# Side-chain changes in a minibinder against a Halostagnicola DUF7344 protein

A phenylalanine carried on a loop between two helices was the most distinctive residue of the binding site on the target, a DUF7344 domain-containing protein from Halostagnicola. The flanking helices presented hydrophobic side chains mixed with histidines and charged residues. All structures and binding outcomes described here came from computational prediction, and none was measured experimentally.

Target sequence: MKIPHPTTDRVSPSTAEPGLESLTLDTLQSVLSSRRRRAIIRYVLAAGESVTVHQLVRALSESENDPTFETTFLERCQRVHDSLSQTHLPTLEEYGIVEYEPGTGRVSPAAHLLTLEPYVGRGPIGGDS

Starting minibinder, 91 residues: SSIEEILSKLTTSELLEVLKKAKDENDKKIVEAIAKEKNKRFKRMKKQIYKYVKDPEERRKQLRIMKEVAKEFNEVLLEFFFQMVERRRQQ

Computed backbone of the complex, before any changes:
């Protein structure tokens, strides 16, 4: 009845888990090159929980000034919304920084988010000009 | 008179109330016209604050008040923006 168990010589599954490798310097530079991506990271860090695209559009649109007053706030909301949905959130998701659900507009912290805190600081989006 | 001229004659408080009504009625042309009038008015207010308010602390206070009023407009405009996004998704 007892089958002799070959003693498993394999190392236990305590080896490093896939997907938790640190970001490369090139990736860090690419992610952090955008003012909007840095602001998104700061916002999600400060929230410490899931946020919505609505909240991000509000925060980014309110913090980005147009000193010429040529662009209305509606126009700014449209531009911010498009850049978030088409470019920035997909990029941050690709690198494991956020989880982005386009159907619900939900944006959640992901595995690499906390590793970026030293590079973007703390606080609300309106910290930079 | 044109809609722009009518809007320019409203007080800032009246302009905000018209904006809220236009948002509730989903009147995009009026909402956009108010967004432009708000820009013109706040651009002028900012210039006047820098030109005529000499005391730095009073200037900072006046700029803060201006920003608080702008936020009230921007909140209504943001609500309207997402109404438009939602309507497009349903079409």

The binder met the target through its third and fourth helices. Helix 3 lay against the loop bearing target Phe69, while helix 4 covered the helical surface around target His54, Arg58, Phe73 and His81. Each candidate was built from the best design so far, called the template, and compared with it.

## E32K, N74D and F82N

The changes E32K, N74D and F82N left predicted affinity about the same. Binder Phe82 had rested against target His54, Val57 and His81, whereas Asn82 kept only His54 and formed a hydrogen bond to it. New contacts from binder Phe81 to target Val57, and from binder Val85 and Glu86 to target His54, may have compensated. Binder positions 32 and 74 kept their partners, and the starting design remained the template.

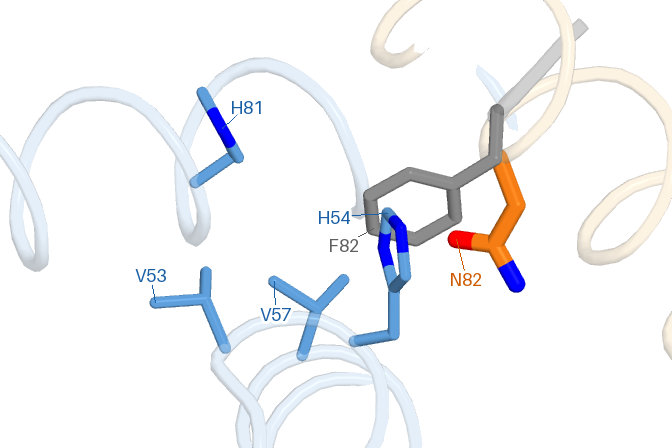
F82N is shown with target Val53, His54, Val57 and His81, with the old side chain in gray, the new one in orange and target residues in blue. Throughout, dashed lines are the polar contacts of just the one model drawn; the text counts only contacts that most of the models share.

## V31T and F82S

V31T with F82S was strongly disfavored by the calculation. No reliable binding arrangement emerged. Binder Val31 had only grazed target Leu74, so replacing the large Phe82 ring with a small serine seemed the likelier cause, although neither change was tested alone.

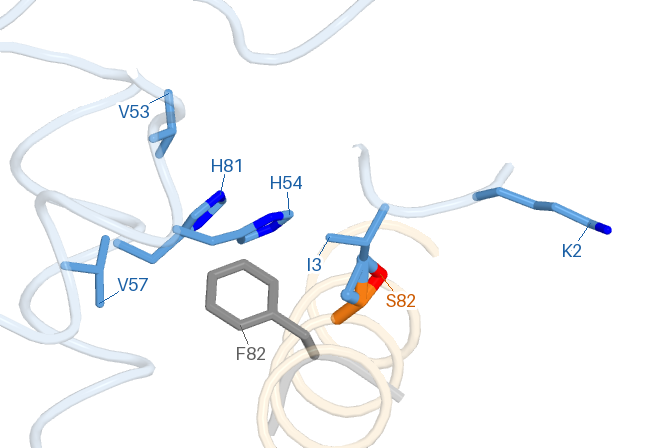
F82S is shown near target Val53, His54, Val57 and His81.

## L78W, F81M and R88H

Predicted affinity fell steeply with L78W, F81M and R88H. Binder Leu78 had lain against target His54, Arg58 and Phe73, binder Phe81 had covered target Cys77, Gln78 and His81, and binder Arg88 had been peripheral. Tryptophan may have been too bulky, but the complex was too uncertain to show this.

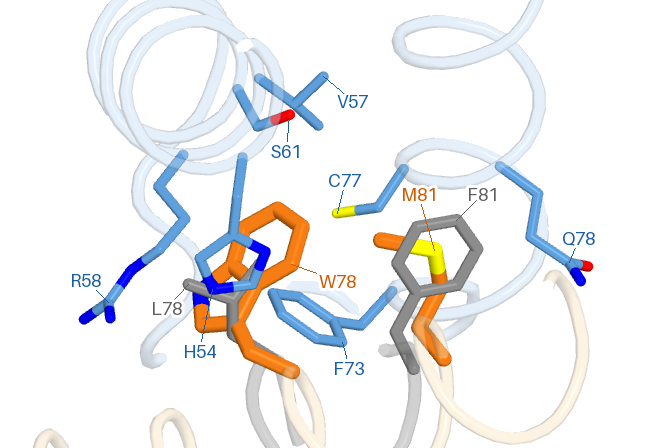
L78W and F81M are shown with target His54, Arg58, Phe73, Cys77 and Gln78.

## K36S, K43D and L78F

The combination of K36S, K43D and L78F was expected to hurt binding. Binder Phe78 reached target Arg58, Phe73 and Cys77 but missed His54, which leucine had touched. Binder Ser36 and Asp43 made no lasting contact, and target Phe69 lost its packing with binder positions 39 and 43. The salt bridge from binder Glu75 to target Arg58 also disappeared, so the loss could have arisen on either helix.

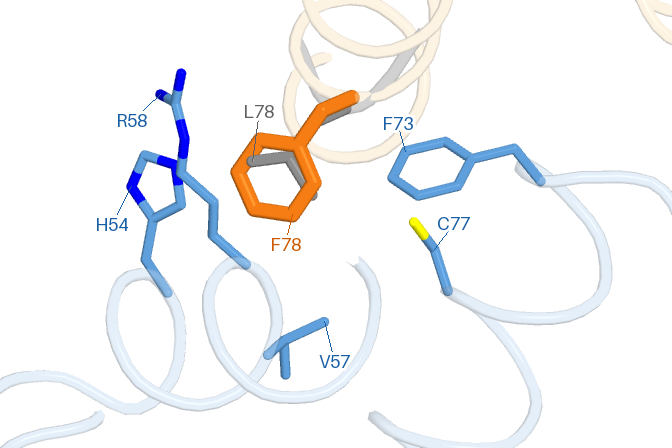
L78F is shown among target His54, Val57, Arg58, Phe73 and Cys77.

## K29E and K46H

K29E with K46H made little difference to predicted binding, and the template was kept. Binder position 29 stayed off the interface, and His46 leaned on target Phe69 as lysine had. Binder Asn39 stopped packing against that ring, apparently at little net cost.

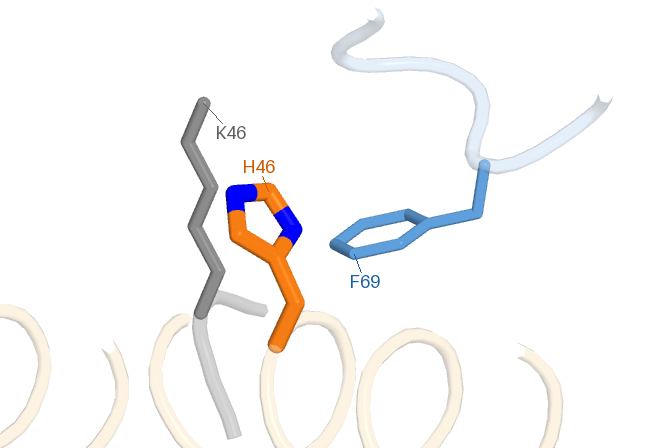
K46H is shown beside target Phe69.

## K28E and F81H

K28E with F81H was predicted to boost binding. Binder His81 retained the contacts of phenylalanine with target Cys77, Gln78 and His81, and added a hydrogen bond to the target histidine. An imidazole offers both a flat packing face and polar nitrogens, which plausibly suited this partly polar patch. Binder position 28 had no stable contact before or after, making F81H the likelier contributor. Both changes were carried into the new template.

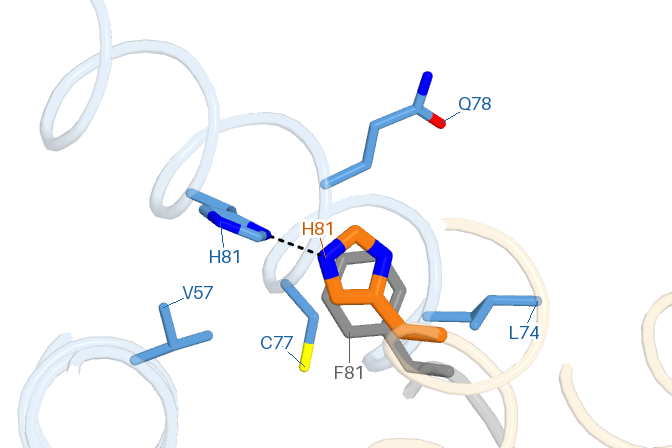
F81H is shown with target Cys77, Gln78 and His81.

## N39W, L77F and H81N

The candidate carrying N39W, L77F and H81N was heavily disfavored by the calculation. Binder Asn39 had hydrogen-bonded to the backbone of target Phe69 and Thr71, and Trp39 lost the Thr71 bond while picking up packing against Thr72. Binder Phe77 met target Leu74 instead of Phe73, and binder Asn81 no longer reached target His81. Any of these shifts could have contributed.

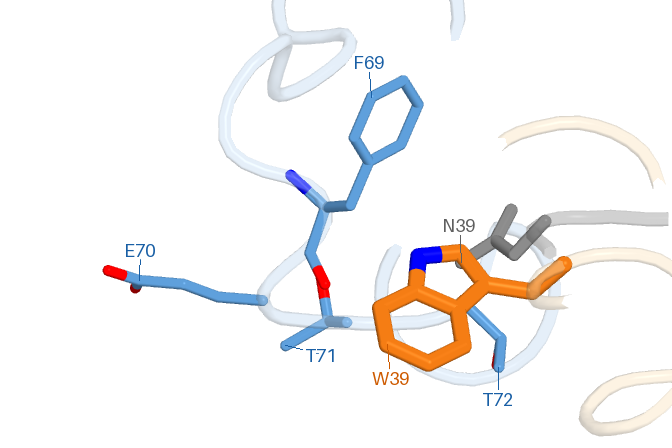
N39W is shown against target Phe69, Glu70, Thr71 and Thr72.

## N39P and L78E

N39P with L78E was predicted to diminish binding greatly. The binder could not be placed with confidence, so the explanation rested on general chemistry. Proline lacks the amide with which binder Asn39 had gripped the target loop, and it tends to distort helices. Glutamate put a charge where binder Leu78 had offered a nonpolar surface to target His54 and Arg58.

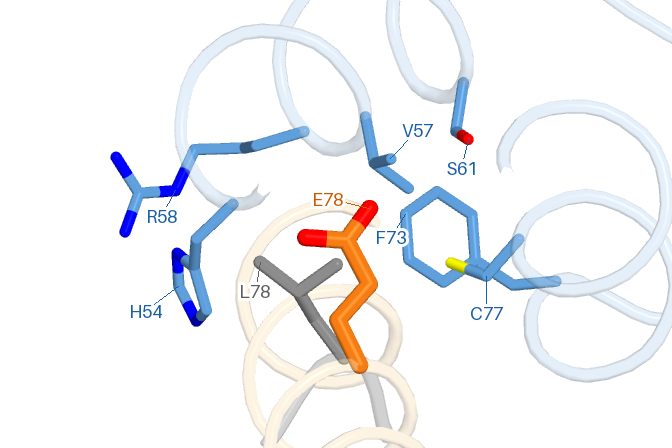
L78E, laid onto the earlier design's pose, is shown with target His54, Val57, Arg58 and Phe73.

## F42A, N74D and L78F

Predicted affinity rose with F42A, N74D and L78F, and this candidate became the template. Binder Phe78 kept the contacts of leucine with target His54 and Arg58 and extended to Val57. Binder Ala42 settled against target Phe69, which the larger phenylalanine had hardly reached, while binder Asp74 stayed on target Phe73. A closer fit on both helices was a plausible explanation. L78F had also appeared in a disfavored candidate, where the ring missed target His54, so its value probably depended on its surroundings.

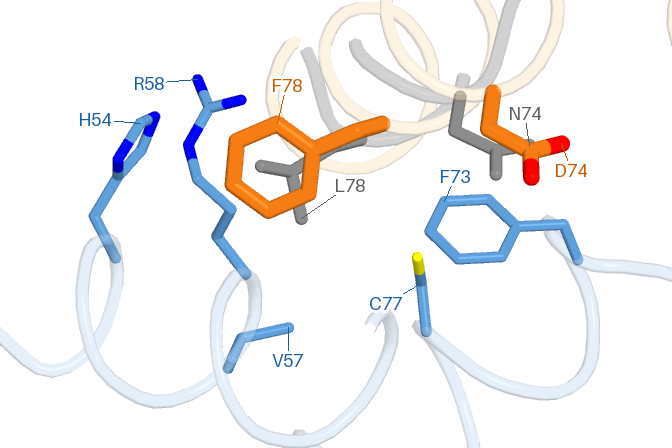
L78F and N74D are shown with target His54, Val57, Arg58, Phe73 and Cys77.

## A35E, K38Y and F78D

A35E, K38Y and F78D together were expected to hurt binding severely. The calculation gave no dependable complex. Aspartate removed the ring that had covered target His54, Val57 and Arg58, and glutamate placed a longer, charged side chain where binder Ala35 had met target Thr72. Either could have been damaging, whereas binder Lys38 had only skimmed target Phe73.

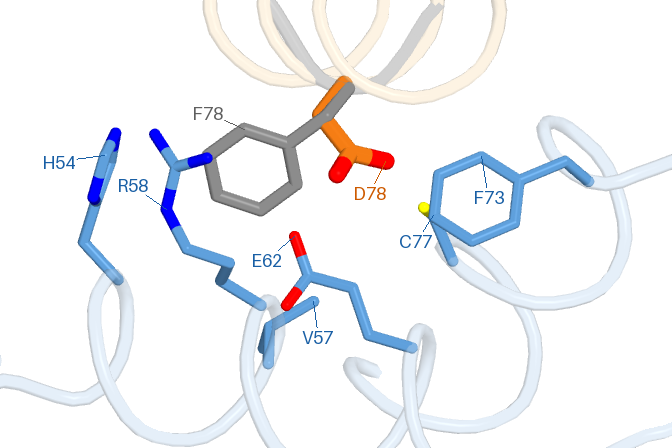
F78D, superimposed on the earlier design's pose, is shown with target His54, Val57, Arg58 and Glu62.

## D74N, F78L and F82N

With D74N, F78L and F82N, predicted affinity fell. Binder Asn74 still touched target Phe73, but binder Leu78 retained only target Arg58. Binder Asn82 again hydrogen-bonded to target His54, joined there by binder Val85 and Glu86, while the hydrogen bond between binder His81 and target His81 was lost. Since F82N had been tolerated in another setting, removing both phenyl rings together may have been the difficulty.

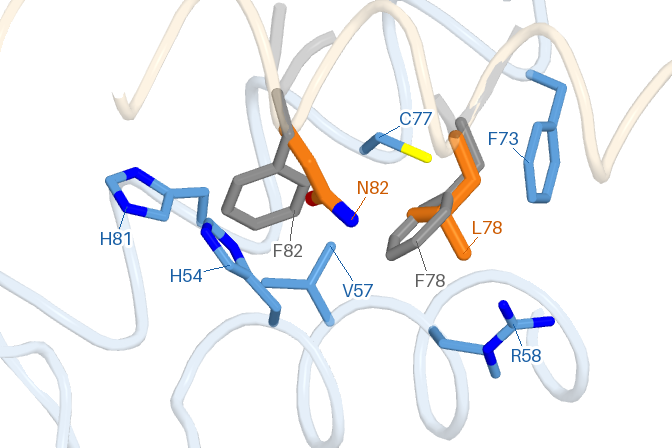
F78L and F82N are shown with target His54, Val57, Arg58 and His81.

## A35Y and H81T

The pair A35Y and H81T was strongly disfavored by the calculation. No trustworthy pose was available to inspect. Threonine was probably too short to reproduce the bond from binder His81 to target His81, and tyrosine may have crowded target Thr72 where alanine had fitted.

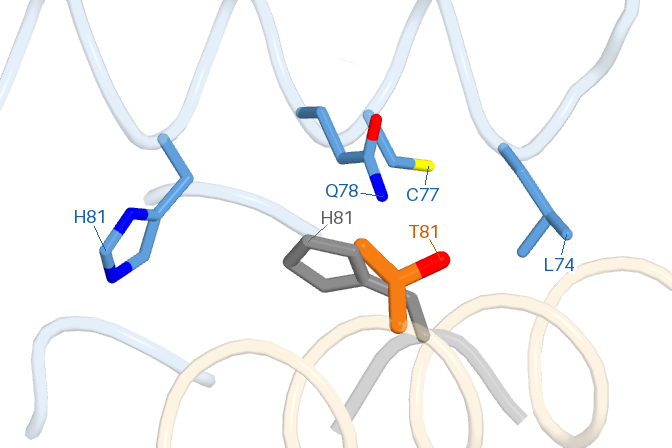
H81T is shown near target Leu74, Cys77, Gln78 and His81.

## A35P, F78M and F80L

A35P, F78M and F80L were predicted to diminish binding sharply. Binder Pro35 kept target Thr72 and added Leu74, which binder Leu80 also touched, as phenylalanine had. Binder Met78 stayed on target Arg58 but exchanged His54 and Val57 for Phe73 and Cys77. These contacts did not explain so large a loss, although proline may have strained helix 3.

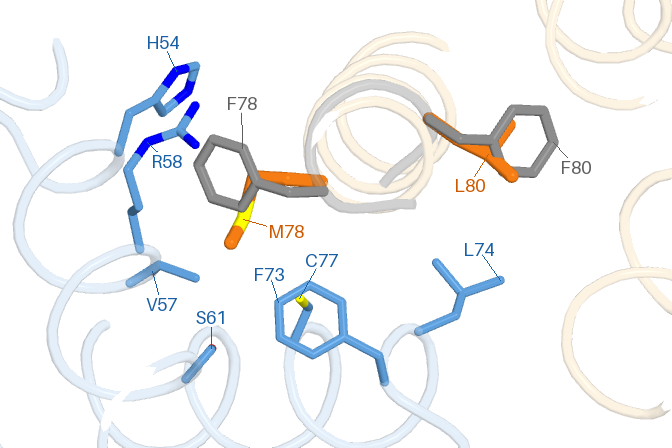
F78M and F80L are shown with target Arg58, Phe73, Leu74 and Cys77.

## F78L, H81F and F82L

The calculation disfavored the combination of F78L, H81F and F82L. The leucines covered less than the rings they replaced, with binder Leu78 touching only target Arg58 and binder Leu82 only target His54. Binder Phe81 gained target Val57 but could not make the hydrogen bond that histidine had formed. On helix 3, binder Asn39, Ala42 and Lys43 lost their packing with target Phe69, while contacts appeared at target Pro67 and Thr68.

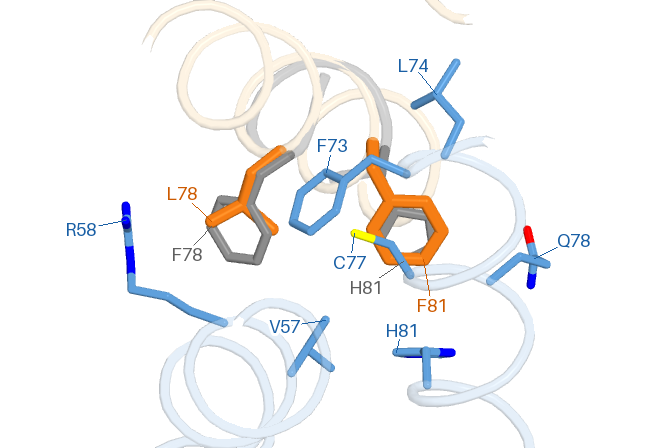
H81F and F78L are shown with target Val57, Arg58, Cys77, Gln78 and His81.

## D74V and F82Q

D74V with F82Q brought a large fall in predicted affinity. Binder Val74 remained against target Phe73, but binder Gln82 held only target His54, giving up Val57 and His81. Binder Glu32 came near the like-charged target Glu75, although a similar repulsion between binder Glu75 and target Glu62 disappeared and binder Phe78 gained target Phe73 and Cys77. The lost ring may have mattered, but these mixed shifts left the size of the fall unexplained.

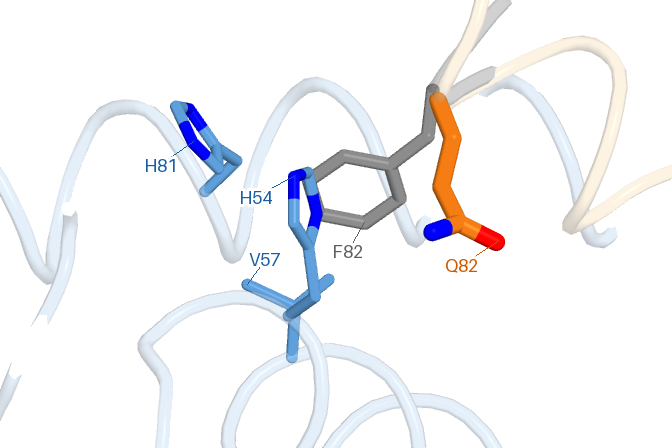
F82Q is shown beside target His54, Val57 and His81.

## K36I, L77M and F82Y

The changes K36I, L77M and F82Y were expected to hurt binding. Binder Ile36 and Met77 preserved the earlier contacts, but Tyr82 left target Val57 and His81 and kept only His54. This suggested that the added hydroxyl kept the ring from seating as phenylalanine had. Helix 3 packing also moved from target Phe69 toward Pro67 and Thr68.

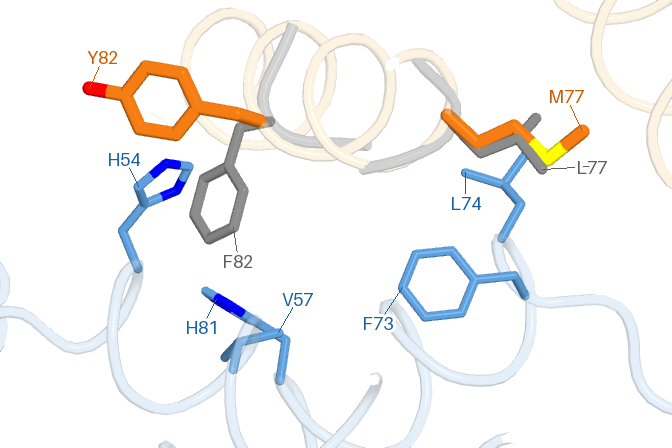
F82Y and L77M are shown with target His54, Val57, Phe73, Leu74 and His81.

## K43Y and F78M

Predicted affinity held roughly steady with K43Y and F78M, and the changes were not carried forward. Binder Met78 again lay against target Arg58, Phe73 and Cys77, suggesting that a flexible nonpolar chain could substitute for the ring. Binder Tyr43 met target Thr68 as helix 3 packing shifted away from Phe69, so that shift was not necessarily harmful. The result also pointed toward A35P or F80L as the source of the loss in the earlier F78M candidate.

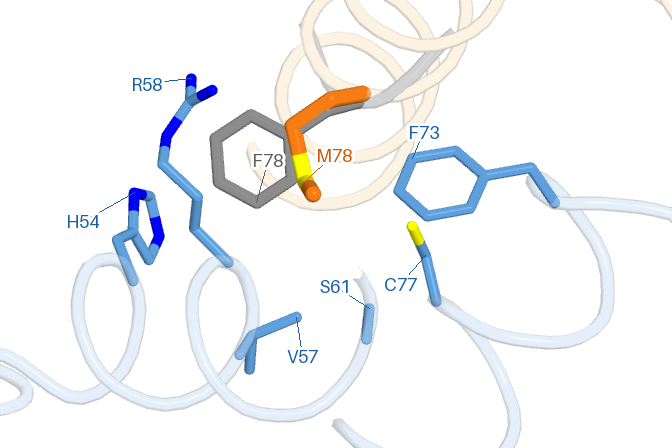
F78M is shown among target His54, Val57, Arg58, Phe73 and Cys77.

## E75Q and F78Y

E75Q with F78Y was predicted to diminish binding by a wide margin. The salt bridge from binder Glu75 to target Arg58 became a hydrogen bond from neutral glutamine. Binder Tyr78 stayed on target Arg58 and bonded to the backbone of His54, but lost the packing against His54 and Val57. The new bond apparently did not repay the lost charge pairing and nonpolar contact.

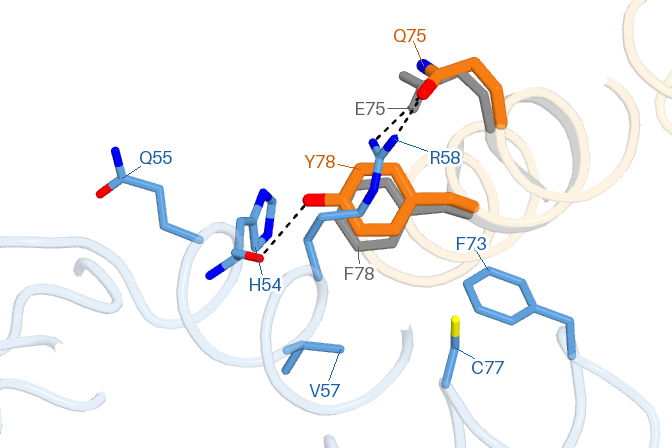
F78Y and E75Q are shown with target His54, Gln55, Val57 and Arg58.

## The resulting design and the preferences of the site

The best design overall was the template produced by F42A, N74D and L78F, which also carried K28E and F81H. Its predicted binding was far better than that of the starting design, and its interface was modelled with confidence.

Final sequence: SSIEEILSKLTTSELLEVLKKAKDENDEKIVEAIAKEKNKRAKRMKKQIYKYVKDPEERRKQLRIMKEVAKEFDEVLFEFHFQMVERRRQQ

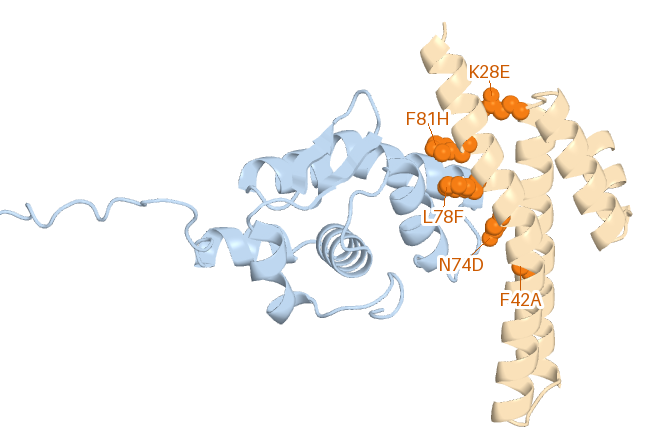
The whole final complex is shown with the target in pale blue, the binder in pale orange and the side chains that differ from the start as orange spheres.

The predictions favored a helix 4 surface built around binder positions 78, 81 and 82. Phenylalanines at 78 and 82 together covered target His54, Val57, Arg58 and His81, and histidine at binder position 81 combined ring packing with a hydrogen bond to target His81. Methionine at 78 and asparagine at 82 were each tolerated in one combination. Around this core, binder Glu75 paired with target Arg58, binder Asp74 and Leu77 lay against target Phe73, and binder Phe80 and Met84 covered target Leu74.

On helix 3, the predictions favored small side chains at binder positions 35 and 42, facing target Thr72 and Phe69, and an asparagine at 39 that bonded to the loop backbone. Binder positions 43 and 46 accepted tyrosine and histidine, respectively, without predicted gain.

Because every candidate combined changes, the features to avoid remained inferences. The calculation disfavored candidates with proline or bulky residues at binder positions 35 or 39, a neutral glutamine at 75, an acid, tryptophan or tyrosine at 78, or any tested replacement for histidine at 81. Serine, glutamine, leucine and tyrosine at binder position 82 likewise accompanied weaker predicted binding.